# Designing a minibinder against ribosomal protein uL5

The target is large ribosomal subunit protein uL5 from the Parcubacteria group.

Target sequence: MARLFKHYQKEIVPALKRDLGLKNVMQVPRIQKVVVNVGIGKRTKEADHLKKVTALLERITGQKPSPRPSRISIAGFKMREGMVVGARVTIRGPRMYDFLERLTAVVFPRIRDFRGISVKGFDGRGNYSWGMTEVNAFPEATPEDIELGQPFEITVATSALTNVAGERLLRALGFPFNDTLIK

Starting binder: DPDEEKFLKDFKDFLRDVRKVARDYDLDDEEEGPFFLEEFETGLELFLEDNKELLRRIRRSRGGRGGFFFR

Backbone model:
């Protein structure tokens, strides 16, 4: 089991229960899932681009991605409902904490000229999203992956009901928020 | 016994919150099921630690009657 998960259970849970004034430990905010999401947009016309992006996502998450079909049919753009426009991985359970540990301990520190992440990524309900373009921060990335230049979005869904509780949870887990932020 | 009533109420509330958390997992899944069980076991340990003094008082009030004991 990941060291981050044991740290969460033994140290973060009691601290947040106290700090948030919660009734019992099962009310403490938790990470529910992590979603890694890619839209391939205008690059749908490149024959192997989706395949390469799917392989990249599988390498960095350790899970096979699901295709993202289009929800809208737009005849003038030759996009039909059900056409694959991206890929998604939803990470849960013990693999989720392994991934979060890699993000905080390895990926964020490897980003060149990294200034931290902005609190503006919270959605008002304690969930947090940010974008990544620098895939070489992941040690699993190959030179081919780096050449793709494909940005992707990572979303952390939490059981927190407020951004304040969500931010406290993610800071406690080691997320590198930058309070001086214009991001 | 007011102490027993309080503990039973708090334990019922704890179990209700465990059930809410359980809804976030696929308990039949090979990885998520054992993972939830570990979270529940740790949550129970922390709950009992948070109620340690209350349990001691309940234990003392029953100590001379041959009743059931919590550890």
């Amino acid at each position: 089991m990941a060291r981050l998960f044991k740290h969460y259970q033994k140290e973060i849970v009691p601290a947040l229960k106290r700090d948030l004034g919660l009734k019992n430990v099962m009310q403490v905010p938790r990470i529910q899932k992590v979603v890694v999401n890619v839209g391939i947009g205008k690059r749908t016309k490149e024959a192997d681009h989706l395949k390469k992006v799917t392989a990249l996502l599988e390498r960095i998450t350790g899970q096979k991605p699901s295709p993202r079909p289009s929800r809208i049919s737009i005849a003038g753009f030759k996009m039909r409902e059900g056409m694959v426009v991206g890929a998604r991985v939803t990470i849960r359970g013990p693999r989720m904490y392994d991934f979060l540990e890699r993000l905080t301990a390895v990926v964020f520190p490897r980003i060149r000229d990294f200034r931290g992440i902005s609190v503006k990524g919270f959605d008002g309900r304690g969930n947090y999203s940010w974008g990544m373009t620098e895939v070489n921060a992941f040690p699993e990335a190959t030179p081919e992956d780096i050449e793709l230049g494909q940005p992707f979005e990572i979303t952390v869904a939490t059981s927190a009901l407020t951004n304040v509780a969500g931010e406290r949870l993610l800071r406690a887990l080691g997320f590198p928020f930058n309070d001086t932020l214009i991001k | 016994d007011p102490d027993e009533e309080k503990f039973l109420k708090d334990f019922k509330d704890f179990l209700r919150d465990v059930r809410k958390v359980a809804r976030d997992y696929d308990l039949d899944d090979e990885e998520e099921g054992p993972f939830f069980l570990e979270e529940f076991e740790t949550g129970l340990e922390l709950f009992l630690e948070d109620n340690k003094e209350l349990l001691r008082r309940i234990r003392r009030s029953r100590g001379g009657r041959g009743g059931f004991f919590f550890r």

All structures and binding outcomes here are computed predictions, not experimental measurements.

Round 1. D17->I/V21->E alters helix 1 of the starting binder, our first template. D17 hydrogen-bonds to target N24 and Q27, while V21 rests against target M26 and R30. The pair makes the predicted interaction far weaker and is dropped. No reliable bound structure emerges, but losing hydrogen bonds and placing a charge beside a methionine could both be costly.

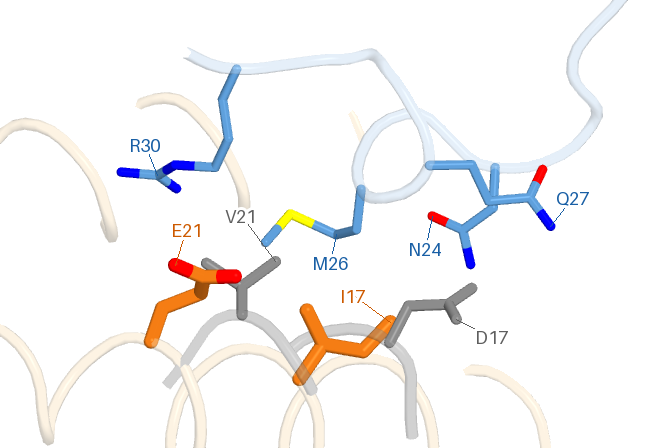
D17->I/V21->E is shown with old side chains gray, new ones orange, and target N24, M26, Q27 and R30 blue. Each close-up shows one of several predicted models, with close polar atoms joined by dashes; the description keeps to bonds found in a majority of the models.

Round 2. D24->T/E39->D changes a helix 1 aspartate that hydrogen-bonds to target Q32 and a helix 2 glutamate that forms a salt bridge with target R30. The computed effect on binding is strongly unfavorable, and the template stands. The variant cannot be placed with confidence, so we can only suspect that the new side chains miss those partners.

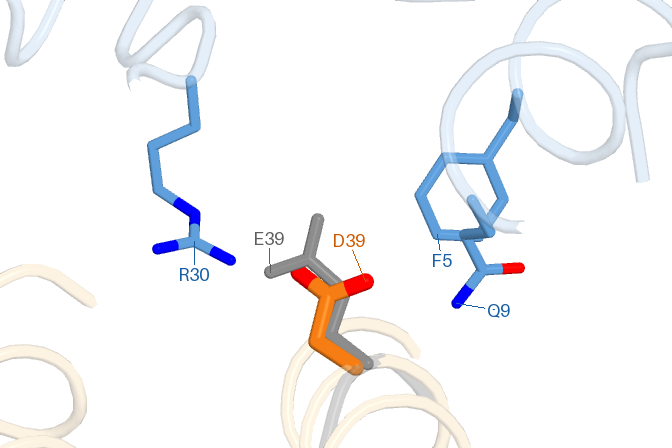
E39->D is overlaid on the template's pose near target F5, Q9 and R30.

Round 3. E39->F/G43->Q replaces that same glutamate and a helix 2 glycine that only grazes target V25 and M26. The variant is predicted to bind better and becomes the template. F39 trades the salt bridge for packing against target F5, Y8, Q9 and M26. Q43 reaches target V13, V25 and M26 and hydrogen-bonds to the target's Q9 backbone. Together they probably fill a largely nonpolar surface more completely, though their contributions cannot be separated.

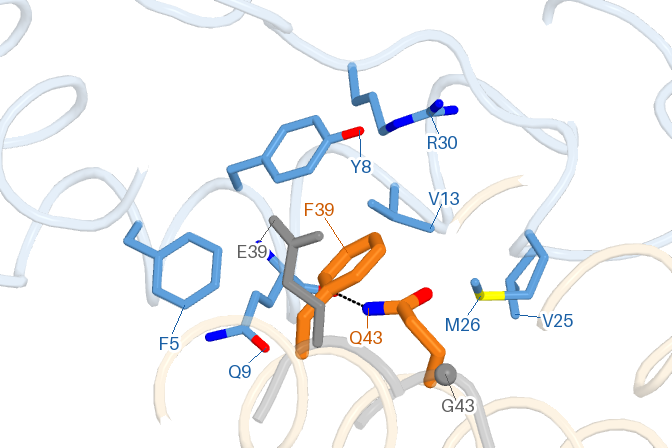
E39->F/G43->Q appears with target F5, Y8, Q9, V13, V25, M26 and R30.

Round 4. F35->M/L46->H also lies in helix 2, where F35 sits against target F5, G93, P94 and Y97, and L46 against target P14. The predicted interaction is stronger, and both substitutions join the template. M35 keeps the ring's partners and also meets target M1. H46 hydrogen-bonds to the target's Q9 backbone and touches its K10, P14 and V25. Methionine's flexibility, histidine's ability to combine packing with hydrogen bonding, or both may explain the gain.

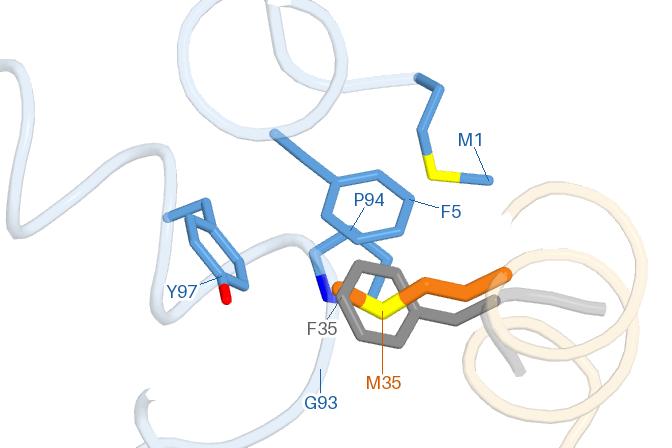
F35->M is shown among target M1, F5, G93, P94 and Y97.

Round 5. E38->R/F39->Q swaps out the ring lying against target F5, Y8, Q9 and M26, along with a glutamate that pairs with target K6 and contacts target M1 and Q9. The predicted effect is strongly unfavorable, so neither is kept. R38 brings positive charge near target K6, and Q39 makes only glancing contacts. Repulsion and lost packing are both plausible causes.

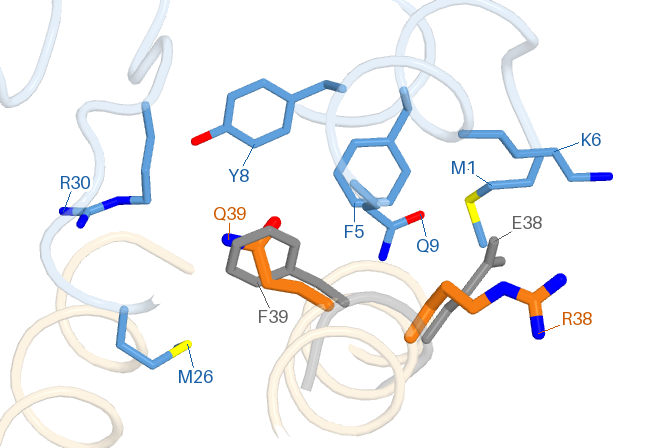
E38->R/F39->Q appears near target F5, K6, Y8, Q9 and M26.

Round 6. R23->A/E32->I changes a helix 1 arginine with no lasting target contact and a helix 2 glutamate salt-bridged to target R92. The variant is expected to bind about as well as the template, which stays. A23 remains uninvolved, and I32 merely brushes target R92, G93 and P94. The salt bridge seems dispensable, perhaps because water competes for both charges.

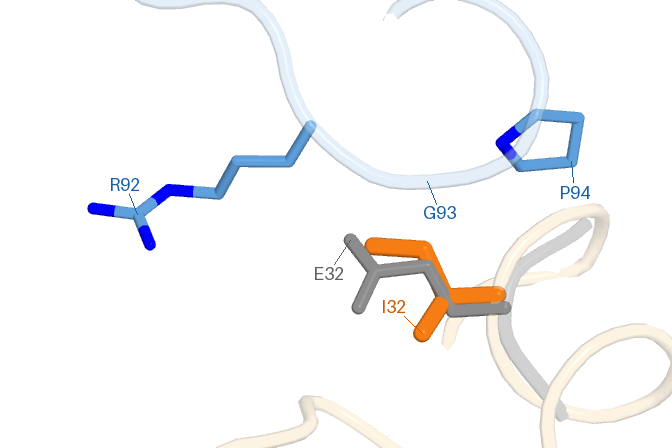
E32->I is shown beside target R92, G93 and P94.

Round 7. F68->R/F70->L alters two residues in the binder's tail, neither steadily touching the target. The modelled interaction is neither clearly stronger nor weaker, leaving the template unchanged. The new side chains also find no regular partner, which likely explains the indifference.

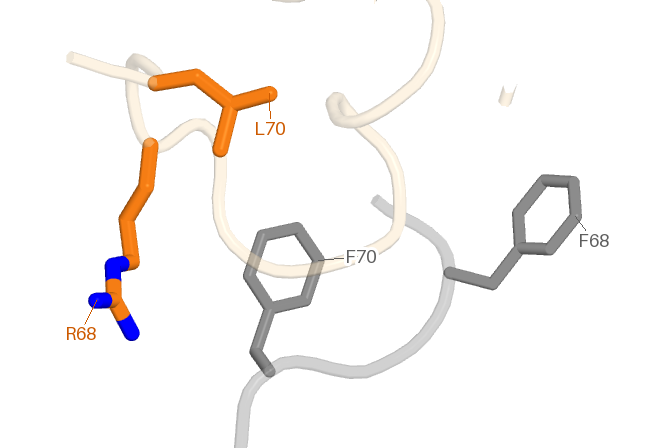
F68->R/F70->L is shown with the old binder overlaid on the new pose and no target residue close enough to draw.

Round 8. E32->I/H46->L replaces the partner of target R92 and the histidine that engages target Q9, K10, P14 and V25. The computed effect is strongly unfavorable, and the pair is discarded. I32 touches target G93, while L46 retains only target P14. Since I32 is tolerated in round 6, suspicion falls on leucine, whose side chain cannot hydrogen-bond to the target backbone.

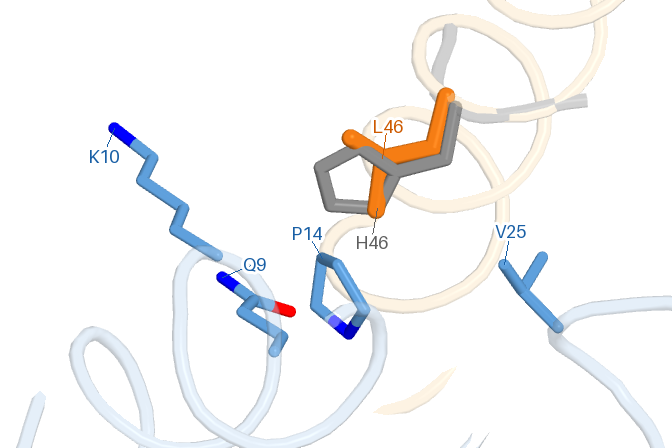
H46->L appears with target Q9, K10, P14 and V25.

Round 9. E32->Q/F47->H neutralizes the glutamate facing target R92 and changes a helix 2 phenylalanine that has no consistent target partner. The variant is predicted to bind about equally well, so the template stays. Q32 rests on target G93, and H47 skims target N24 and V25. Again, the charge at binder position 32 looks optional.

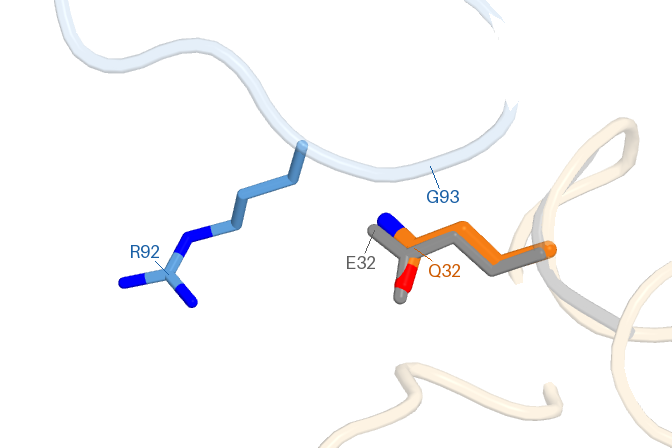
E32->Q is shown beside target R92 and G93.

Round 10. K9->E/E32->D reverses a positive charge in helix 1 near target K23 and shortens the acid paired with target R92. The predicted interaction is weaker, and neither is kept. E9 finds no stable partner, while D32 loses the bridge and scarcely reaches target G93 and P94. The contacts explain this poorly, since a like-charge pairing disappears and losing the bridge is tolerated elsewhere.

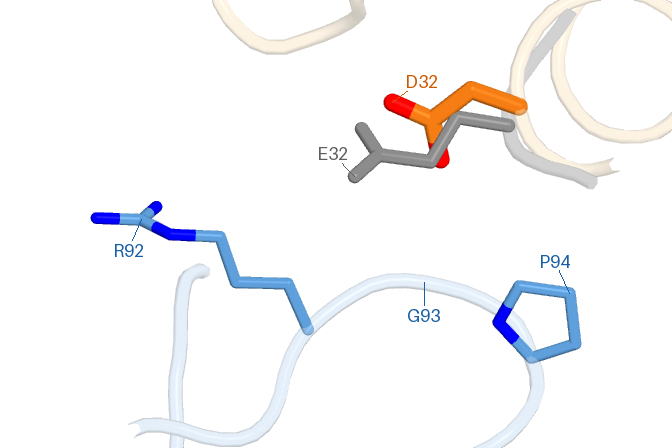
E32->D appears with target R92, G93 and P94.

Round 11. E32->W/M35->F puts aromatic rings in place of the glutamate at target R92 and the methionine among target M1, F5, G93, P94 and Y97. The modelled effect is strongly unfavorable, and the template holds. W32 lies against target R92 and G93, and F35 has the same partners as methionine. Binder D24, however, loses its packing on target Q32 and its backbone hydrogen bond to target R92. Crowding is conceivable, but those losses also occur in round 6, so the cause remains unclear.

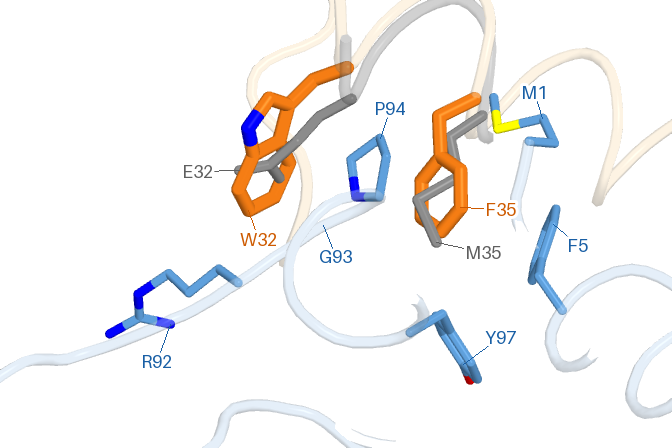
E32->W/M35->F is shown among target M1, F5, R92, G93, P94 and Y97.

Round 12. E32->W/H46->L again changes the partner of target R92, now alongside the histidine bonded to the target's Q9 backbone. The variant is predicted to bind far worse and is set aside. W32 contacts target R92 and G93. L46 touches target P14 and V25 but lacks the hydrogen bond. This fits a preference for histidine, although tryptophan may carry its own cost.

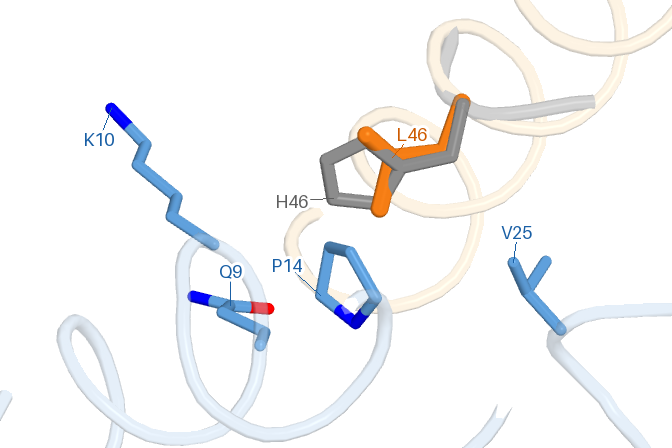
H46->L is shown near target Q9, K10, P14 and V25.

Round 13. F40->W/Q43->K enlarges a helix 2 ring that grazes target M26 and replaces the glutamine that bonds to the target's Q9 backbone and touches its V13, V25 and M26. The computed interaction is far weaker, so the template remains. W40 makes no lasting contact, and K43 keeps only target V25 and M26. Binder D17 and D24 also lose hydrogen bonds to target Q27 and Q32, respectively. Lysine's charge may suit this nonpolar patch poorly, or tryptophan may disturb the binder's helices.

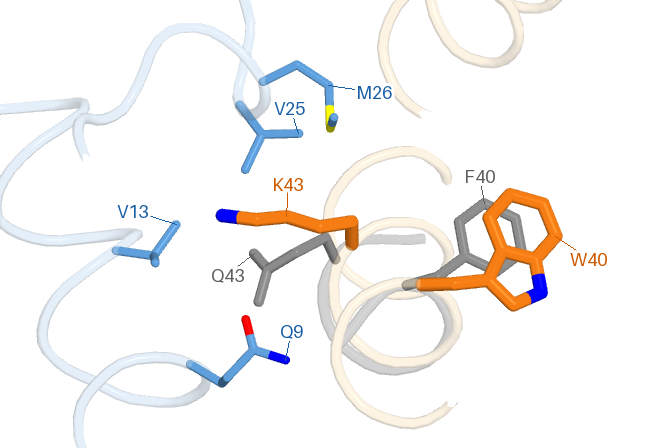
F40->W/Q43->K appears with target Q9, V13, V25 and M26.

Round 14. Y25->F/Q43->D changes a binder loop tyrosine lightly touching target F5 and R92, plus the same glutamine at target Q9. The predicted effect is strongly unfavorable, and both are dropped. F25 just brushes target R92, while D43 keeps target V25 and M26 but loses target V13 and the backbone bond. Aspartate is shorter and lacks glutamine's hydrogen-bond donor, a likely handicap, though the loop substitution may contribute.

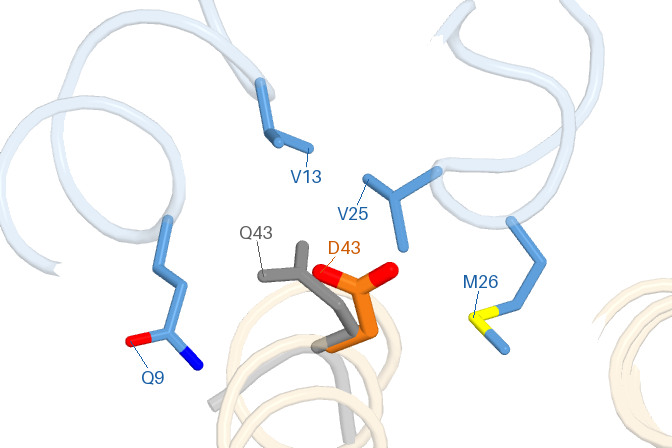
Q43->D is shown beside target Q9, V13, V25 and M26.

Round 15. Q43->L/H46->L replaces both side chains that hydrogen-bond to the target's Q9 backbone. Next to the template, the variant is predicted to bind far worse, and it is not kept. L43 touches only target M26, and L46 only target V25. In helix 1, binder D17 loses its hydrogen bonds and V21 leaves target M26. The polar pair may therefore help position the whole binder in a way that hydrophobicity alone cannot.

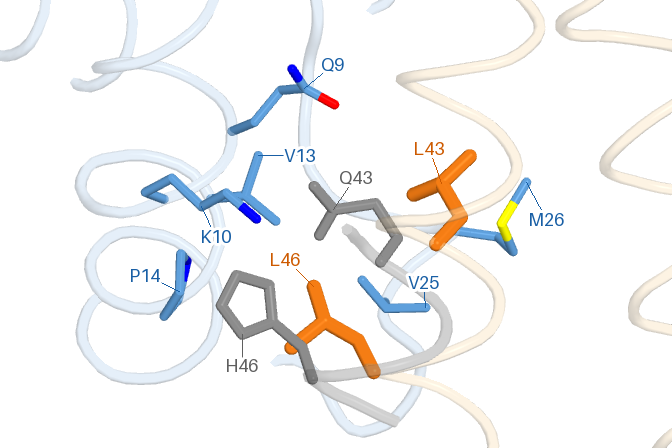
Q43->L/H46->L appears with target Q9, K10, V13, P14, V25 and M26.

The best design is the round 4 template, carrying F35->M/E39->F/G43->Q/L46->H. It has a confidently modelled interface and is predicted to bind far better than the starting binder.

Final sequence: DPDEEKFLKDFKDFLRDVRKVARDYDLDDEEEGPMFLEFFETQLEHFLEDNKELLRRIRRSRGGRGGFFFR

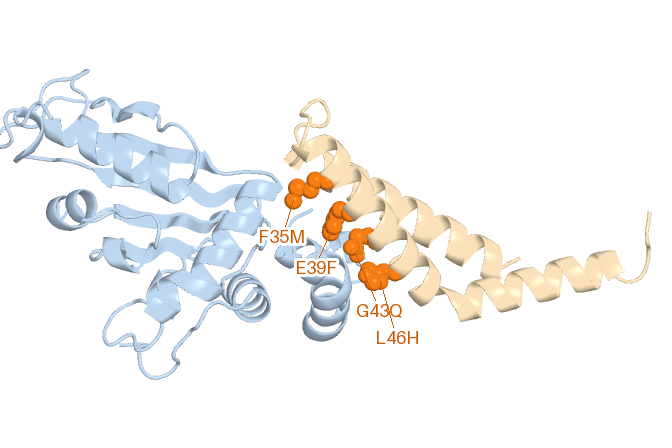
The final complex shows the target in pale blue and the binder in pale orange, with side chains that differ from the start as orange spheres.

The predictions favor a binder whose helix 2 combines nonpolar packing with hydrogen bonds to the target backbone. That means a flexible, hydrophobic M35 against target F5, P94 and Y97, and an aromatic F39 against target F5, Y8 and M26. Positions 43 and 46 favor side chains like glutamine and histidine, which can pack while bonding to the target's Q9 backbone. Because the substitutions come in pairs, each individual preference is an inference.

Around this core, the favored design retains binder F14, V18 and V21 against target M26, D17 at target N24 and Q27, D24 at target R30 and Q32, and E38 opposite target K6. Binder position 32 appears to tolerate isoleucine or glutamine, and positions 23, 47, 68 and 70 accept the replacements tried. The predictions disfavor variants that strip hydrogen bonds from binder position 17, 43 or 46, put charge at 21 or 43, combine a positive 38 with a polar 39, or carry tryptophan or aspartate at 32.